Engineer: The target is the molybdopterin synthase sulfur carrier subunit from Actinomycetes: MQVHFFAAARSAAGTAQLSVPLAELSSATLGALIEHLGQSLEGTTPSGLTLAQVMEQCSFLVNGARSDAQAPLQDTDRVDVLPPFAGG

The starting antibody Fv, numbered sequentially along each chain, is: VH: EVQLQQSGAEIVRSGASVKLSCAASGFGSPVLFMHWVKQRPEQGLEWIGWIHLNVPFVAYAPKFQGKATMTADTSSNTAYLQLSRLTSEDTAVYFCNGDKTTLFPKDPNYWGQGTTLTVSS VL: DVLMTQTPLSLPVSLGDQASISCRSSQSLLDSHGTSYLEWYLQKPGQSPKLLIYKDSIRFSGVPDRFSGSGSGTDFTLKISRVEAEDLGVYYCFQDSGTTDTFGGGTKLEIK

Backbone model:
Amino acid sequence: MQVHFFAAARSAAGTAQLSVPLAELSSATLGALIEHLGQSLEGTTPSGLTLAQVMEQCSFLVNGARSDAQAPLQDTDRVDVLPPFAGG
Amino acid sequence: EVQLQQSGAEIVRSGASVKLSCAASGFGSPVLFMHWVKQRPEQGLEWIGWIHLNVPFVAYAPKFQGKATMTADTSSNTAYLQLSRLTSEDTAVYFCNGDKTTLFPKDPNYWGQGTTLTVSS
Amino acid sequence: DVLMTQTPLSLPVSLGDQASISCRSSQSLLDSHGTSYLEWYLQKPGQSPKLLIYKDSIRFSGVPDRFSGSGSGTDFTLKISRVEAEDLGVYYCFQDSGTTDTFGGGTKLEIK
Repeated sequence: MQVHFFAAARSAAGTAQLSVPLAELSSATLGALIEHLGQSLEGTTPSGLTLAQVMEQCSFLVNGARSDAQAPLQDTDRVDVLPPFAGG
Repeated sequence: EVQLQQSGAEIVRSGASVKLSCAASGFGSPVLFMHWVKQRPEQGLEWIGWIHLNVPFVAYAPKFQGKATMTADTSSNTAYLQLSRLTSEDTAVYFCNGDKTTLFPKDPNYWGQGTTLTVSS
Repeated sequence: DVLMTQTPLSLPVSLGDQASISCRSSQSLLDSHGTSYLEWYLQKPGQSPKLLIYKDSIRFSGVPDRFSGSGSGTDFTLKISRVEAEDLGVYYCFQDSGTTDTFGGGTKLEIK
């Protein structure tokens, strides 16, 4: 699948987008993708947050649909990683 | 706790435009998606769309494409609903509804008080 | 767009009755793991809607256990085992299974 990172998630990922084959995941779920991304990408935000930490507060779209950790994935899917505003 | 405060009632002429607002307060609580919902007098709920408050993603119901425009001011945690070319069919109460992150089984579900829009001829 | 059809439009009851409200979707709300993305809301007169049930059968926090939901991907039911005065109002089903969301037309639960 193609993963797109925005705002603080882009900073923590160190890239705007990434291709992740389903075969690299422990299961075909959004939750498994999130775990894989948090373990495989080593960047941080300017404030020192890791991608795993940023994603704890993110929302996720799978092909434009708001999705939870149980959402099924396919190799052709697009996943968007949308962090909240960090004010406050 | 999060509160959603909507702008006050509006009376606007047919053919004009209006911009309604919904401000989320209670910092430290991440309202991520803001939905807009229309309810005409004595009628049911209609979903207009959602907007992400930090990243420029939107979804519109097909009925409201070209009628409604959703925007957000990230720094003020405020969502806006603009309605164009107003007719009597746009006279309604407009609610905002805020969601948090989608990762957990169910996030807290917050509703604004509603804004009454009256379109006059 | 996914069409959501509720029946009945009005459901007159006596307090203490059981009530049953139906919702049908024009397409399946199931994902490939068997989760249905259907919610139930109650709107009391002069109030904003309140969430009762999500994922067709899970009660939201603070919702009494007299409310139960069930479904089959396209056909969904909300049941109230013993109607109380605070349960009166309009019930809406709501789907968020795809890129756009849809409310049902509503069912008014009212006293006979």

Analyst: All structures and binding changes here are computed predictions, unconfirmed by measurement.

Engineer: Light Lys55 forms a salt bridge with target Asp68, and light Thr99 rests against target Gly64. How would you categorise light K55D/T99L?

Analyst: As strongly affinity-reducing in the prediction, with no reliable pose. Aspartate facing Asp68 probably turns attraction into repulsion, though the leucine may share the blame.

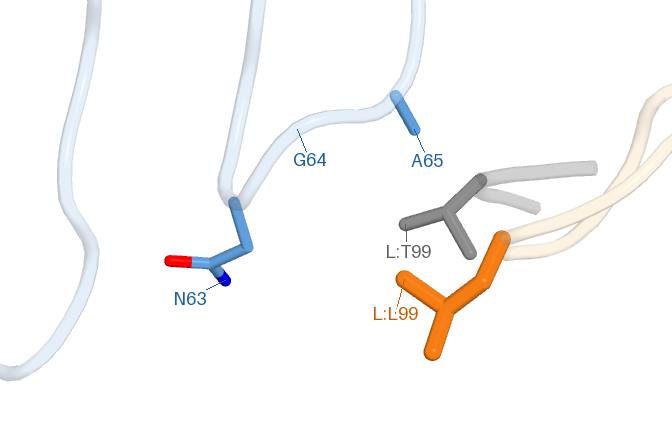
Light T99L near target Asn63, Gly64 and Ala65, with old side chains gray, new ones orange and target residues blue. Throughout, dashed lines are the polar contacts of just the one model drawn; the text counts only contacts that most of the models share.

Engineer: Heavy Phe57, in CDR-H2, sits against target Phe6, Leu61, Asp80 and Leu82. Does heavy F57W retain less affinity than the starting design?

Analyst: Yes, far less is predicted, and no dependable pose emerges. The larger indole may not fit this mostly hydrophobic patch.

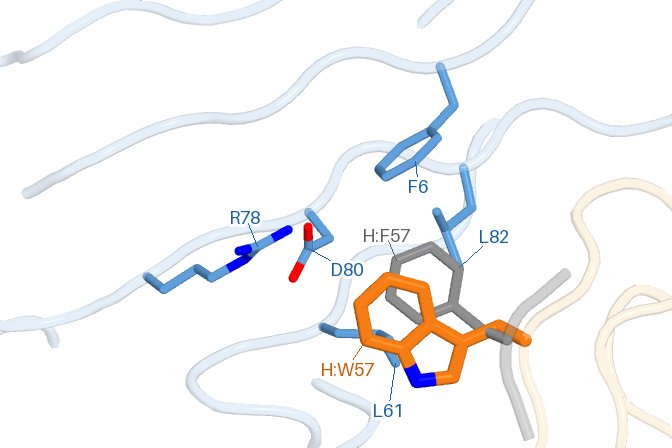
Heavy F57W with target Phe6, Leu61, Asp80 and Leu82.

Engineer: Were the binder to carry heavy F57V at that same patch, how would it fare?

Analyst: Likely worse. Valine only grazes target Leu82, and heavy Pro30 loses target Pro84. It seems too short to cover the patch.

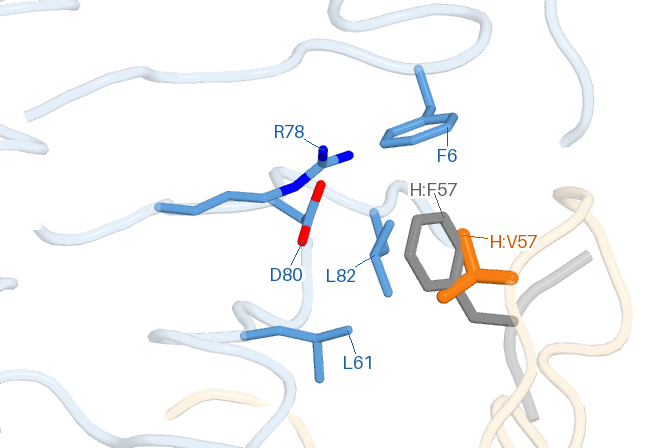
Heavy F57V with target Phe6, Leu61, Asp80 and Leu82.

Engineer: Heavy His52 hydrogen-bonds to target Ser59 and touches Leu82. Heavy Asn54 bonds to the backbone of target Pro83 and Pro84 and contacts Phe85. Assess whether heavy H52F/N54S/F57V damages binding.

Analyst: It does; predicted binding suffers badly, leaving no credible pose. Phenylalanine cannot make the histidine's hydrogen bond, which may compound the valine's poor coverage, but the effects are entangled.

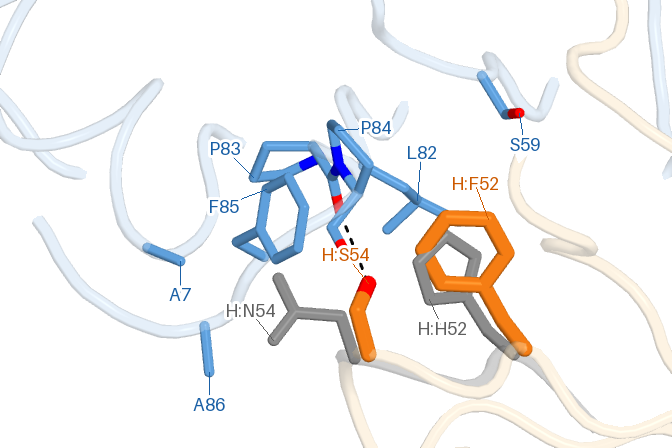
Heavy H52F/N54S with target Ser59, Leu82, Pro83, Pro84 and Phe85.

Engineer: Heavy Trp50 lies against target Leu61 and Arg66, and light Asp31 against target Pro72. Would heavy W50Y with light D31N leave binding unaffected?

Analyst: No, predicted binding drops sharply. Tyrosine keeps Arg66 but loses Leu61, and the asparagine has no lasting contact. Reduced hydrophobic cover is a plausible cause, though neither replacement is isolated.

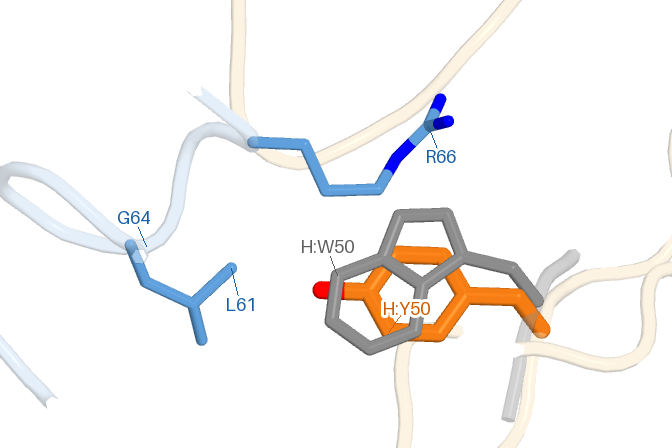
Heavy W50Y with target Leu61, Gly64 and Arg66.

Engineer: Light His33, in CDR-L1, bonds to the backbone of target Gln70 and touches Pro72. How would you categorise light H33S?

Analyst: As affinity-enhancing in the prediction, so it becomes the current lead. Light Asp31, Ser32 and Ser33 now meet Gln70 instead of Pro72, with Ser32 making a backbone-to-backbone hydrogen bond. The smaller side chain may let the loop settle better, despite bringing light Asp31 near the like charge of target Asp68.

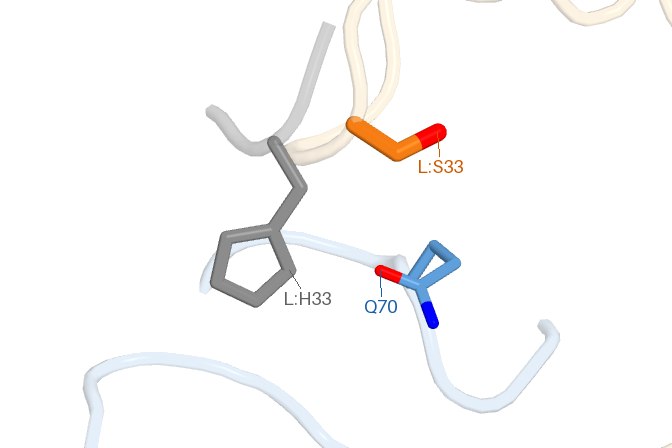
Light H33S with target Gln70.

Engineer: Back to heavy Phe57 on the hydrophobic patch and light Thr99 by target Gly64. Does heavy F57I with light T99A retain less affinity than the current lead?

Analyst: No, it is predicted to retain about the same, and the lead stays. Isoleucine holds target Leu61 and Leu82, while alanine brushes target Asn63, Gly64 and Ala65. Isoleucine's extra reach over valine may suffice, unless the alanine is compensating.

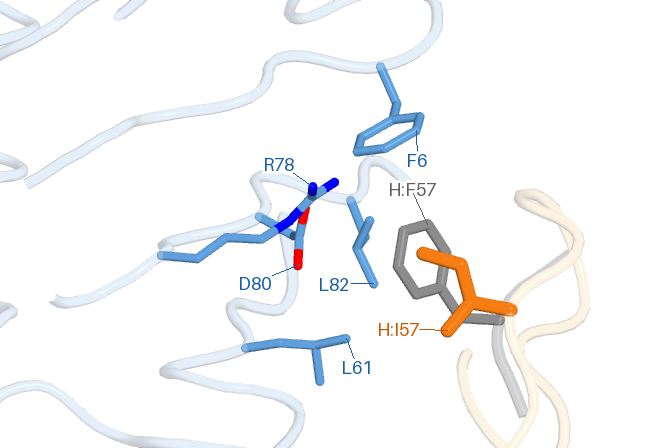
Heavy F57I with target Phe6, Leu61, Asp80 and Leu82.

Engineer: Heavy Phe33, in CDR-H1, covers target Ser59, Leu61 and Arg66. How would heavy F33T fare?

Analyst: Likely far worse than the lead, with no trustworthy pose. A small polar side chain presumably cannot replace the ring's broad packing.

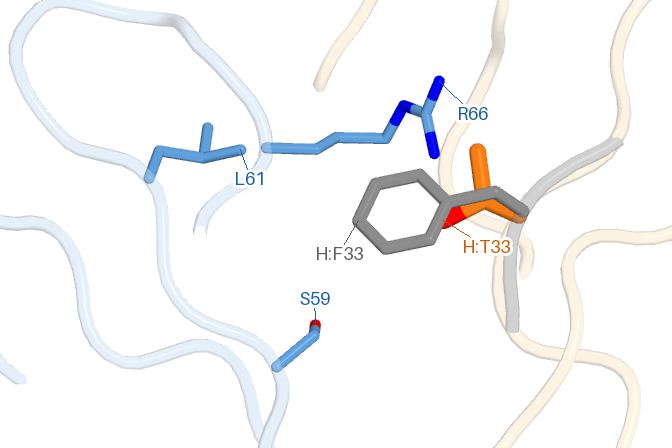
Heavy F33T with target Ser59, Leu61 and Arg66.

Engineer: Heavy Asn54 bonds to the target backbone at Pro83 and Pro84, while heavy Pro105 and Asp107, in CDR-H3, have no persistent contact. Assess whether heavy N54S/P105Y/D107G damages binding.

Analyst: It doesn't; predicted binding improves, and all three replacements join the lead. Serine keeps the Pro84 backbone bond and touches target Phe85. The other two stay off the target, and heavy Thr101 loses a bond to target Arg66. These contacts don't explain the gain; a change in loop shape might.

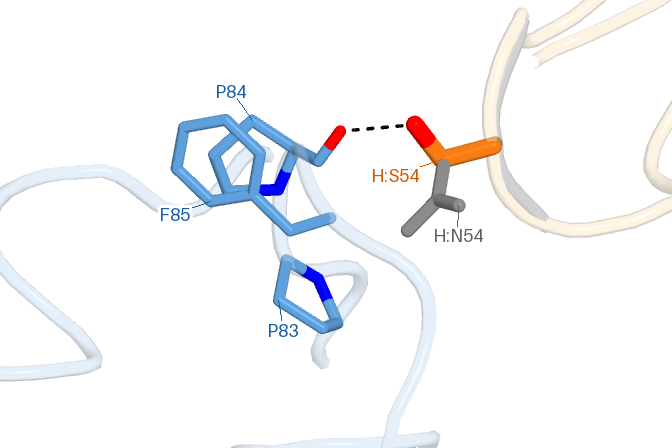
Heavy N54S with target Pro83, Pro84 and Phe85.

Engineer: Light Asp31 touches target Gln70 near Asp68. Light Tyr37 hydrogen-bonds to target Asp68 and the Ala71 backbone. Is it true that light D31S/Y37F leaves binding unaffected?

Analyst: No, predicted binding falls steeply, and the pose is unresolved. Losing the tyrosine hydroxyl may outweigh any relief of charge repulsion, although the serine could also hurt.

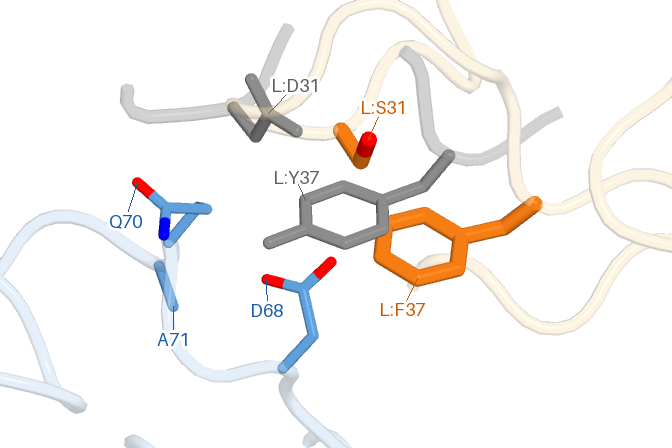
Light D31S/Y37F with target Asp68, Gln70 and Ala71.

Engineer: How would you categorise light Y37H alone, replacing that same hydrogen-bonding tyrosine?

Analyst: As strongly affinity-reducing, by prediction. Histidine hardly reaches target Asp68, and the Ala71 bond disappears. Heavy Phe33, His52 and Leu103 lose contacts too, suggesting that tyrosine's length and hydroxyl help position the whole interface.

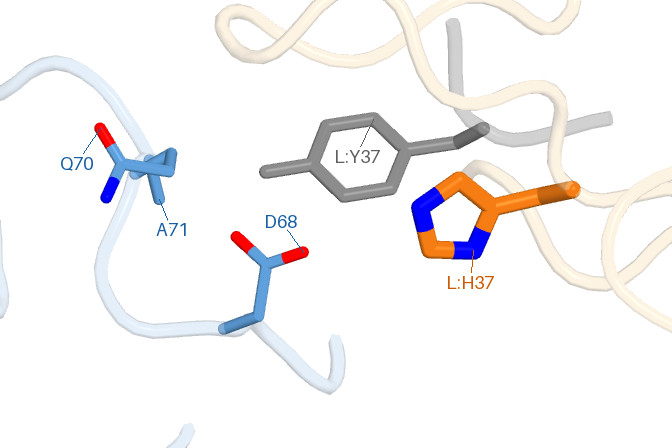
Light Y37H with target Asp68, Gln70 and Ala71.

Engineer: Heavy Trp50 covers target Leu61 and Arg66, and light Asp96 pairs with that arginine. Heavy Leu103 nestles among target Leu30, Ile34, Phe60 and Ala69, bonding backbone to backbone with Ala69. Does heavy W50F/L103W with light D96Q retain less affinity?

Analyst: Yes, much less is expected, with no reliable pose. A crowded pocket, a smaller ring and a missing salt bridge could each contribute.

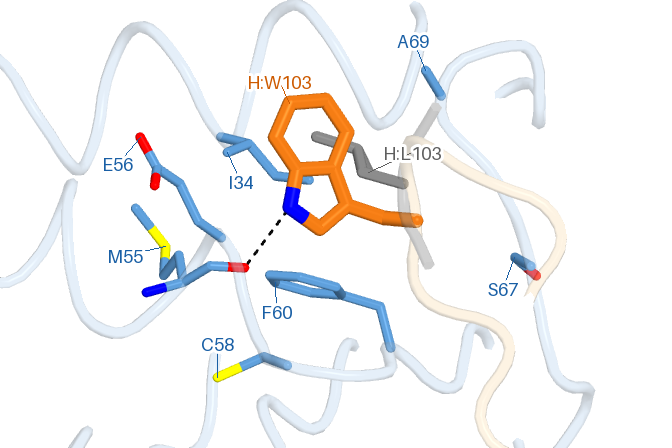
Heavy L103W with target Ile34, Phe60 and Ala69.

Engineer: Heavy Ser54 bonds to target Pro84, heavy Phe57 covers the hydrophobic patch, and light Asp31 touches target Gln70. How would heavy S54M/F57L with light D31Q fare?

Analyst: Likely far worse, and its placement is uncertain. Methionine cannot supply serine's hydroxyl and leucine gives up the ring, but no single cause can be picked out.

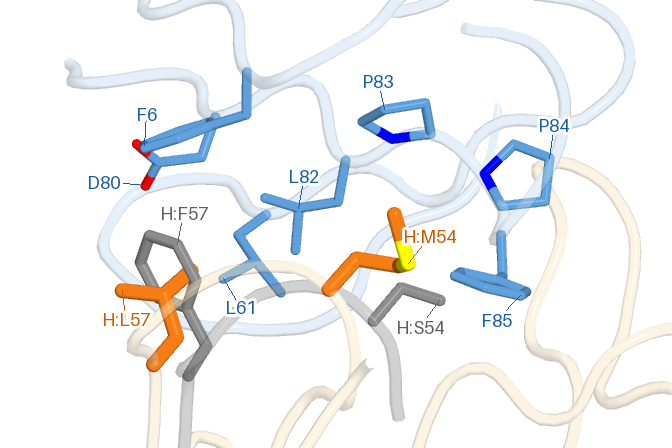
Heavy S54M/F57L with target Phe6, Leu61, Leu82, Pro84 and Phe85.

Engineer: Light Asp101, in CDR-L3, forms a salt bridge with target Arg66. Assess whether light D101N damages binding.

Analyst: It doesn't; predicted binding is stable, and the lead is unchanged. Asparagine hydrogen-bonds to Arg66, as heavy His35 and Thr101 now do. Those bonds and the remaining acids probably make up for the lost charge.

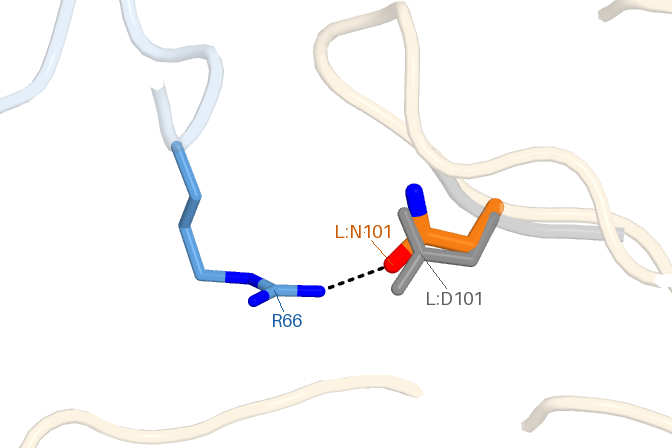
Light D101N with target Arg66.

Engineer: Heavy Leu32 leans on target Pro84, and light Asp101 still pairs with target Arg66. Would heavy L32N with light D101E leave binding unaffected?

Analyst: No, predicted binding rises, and this variant becomes the lead. Asparagine takes over the hydrogen bond to target Ser59 from heavy His52. Glutamate keeps the salt bridge, and light Thr99 gains target Ala65. Either the new polar partner or the longer acid could be responsible.

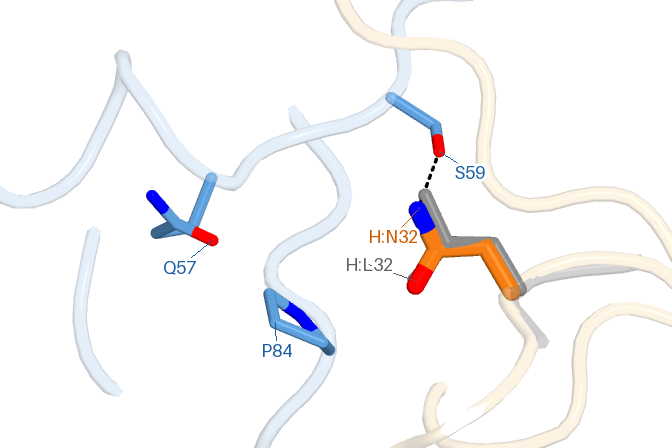
Heavy L32N with target Gln57, Ser59 and Pro84.

Engineer: Heavy Asn32 bonds to target Ser59, heavy Phe33 spans target Ser59, Leu61 and Arg66, and heavy Leu103 fills the pocket by target Phe60. How would you categorise heavy N32V/F33I/L103F?

Analyst: As strongly affinity-reducing in the prediction, with no convincing pose. It removes a hydrogen-bonding group and a ring while adding bulk in the pocket, and any of these might matter.

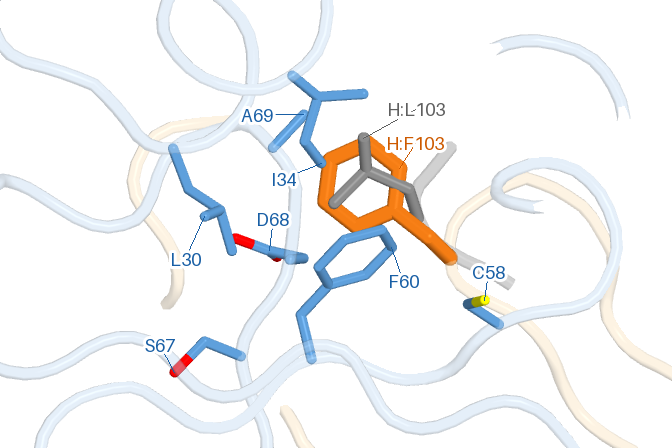
Heavy L103F with target Leu30, Ile34, Phe60 and Ala69.

Engineer: Heavy Phe104 rests on target Ala69. Does heavy F104P retain less affinity?

Analyst: Yes, less is predicted. Proline makes no stable contact, and heavy Leu103 loses both target Leu30 and its backbone bond to Ala69. The constrained proline backbone probably distorts the loop.

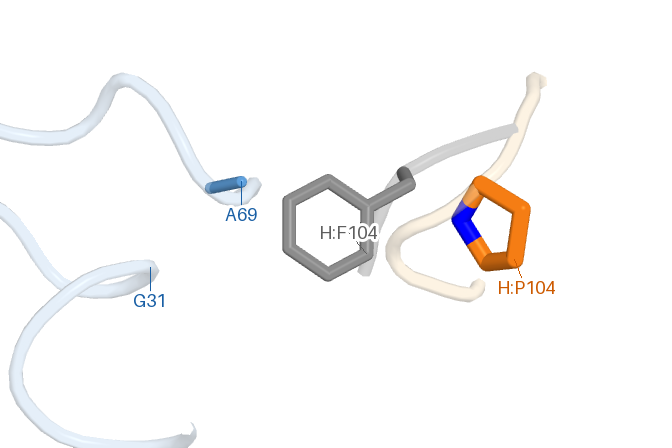
Heavy F104P with target Gly31 and Ala69.

Engineer: Which design is best overall?

Analyst: The one carrying heavy L32N/N54S/P105Y/D107G and light H33S/D101E. It is predicted to bind far better than the start, with a confidently modelled interface: VH: EVQLQQSGAEIVRSGASVKLSCAASGFGSPVNFMHWVKQRPEQGLEWIGWIHLSVPFVAYAPKFQGKATMTADTSSNTAYLQLSRLTSEDTAVYFCNGDKTTLFYKGPNYWGQGTTLTVSS VL: DVLMTQTPLSLPVSLGDQASISCRSSQSLLDSSGTSYLEWYLQKPGQSPKLLIYKDSIRFSGVPDRFSGSGSGTDFTLKISRVEAEDLGVYYCFQDSGTTETFGGGTKLEIK

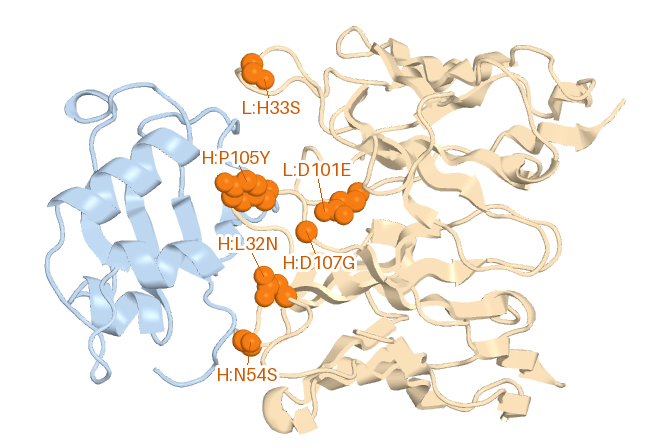
The final complex, with the target pale blue, the binder pale orange and side chains that differ from the start as orange spheres.

Engineer: What does this target want from a binder?

Analyst: The predictions favor aromatic cover over target Leu61 and Arg66 from heavy Phe33 and Trp50. The neighbouring patch around target Phe6 and Leu82 suits heavy Phe57, with isoleucine tolerated in one combination. Heavy Leu103 fits the pocket by target Phe60, apparently supported by heavy Phe104.

Among polar contacts, they favor acids around target Arg66, at heavy 99 and light 96 and 101, though light 101 also accepts asparagine. Target Asp68 suits light Lys55 and Tyr37. Serine at light 33 is favored beside target Gln70. Heavy Asn32 by target Ser59 and heavy Ser54 by target Pro84 belong to improved combinations, without individual credit.

They argue against threonine at heavy 33, tryptophan or valine at heavy 57, proline at heavy 104 and histidine at light 37. Aromatics at heavy 103, smaller rings at heavy 50 and an acid at light 55 also look risky, though that evidence comes only from combined replacements.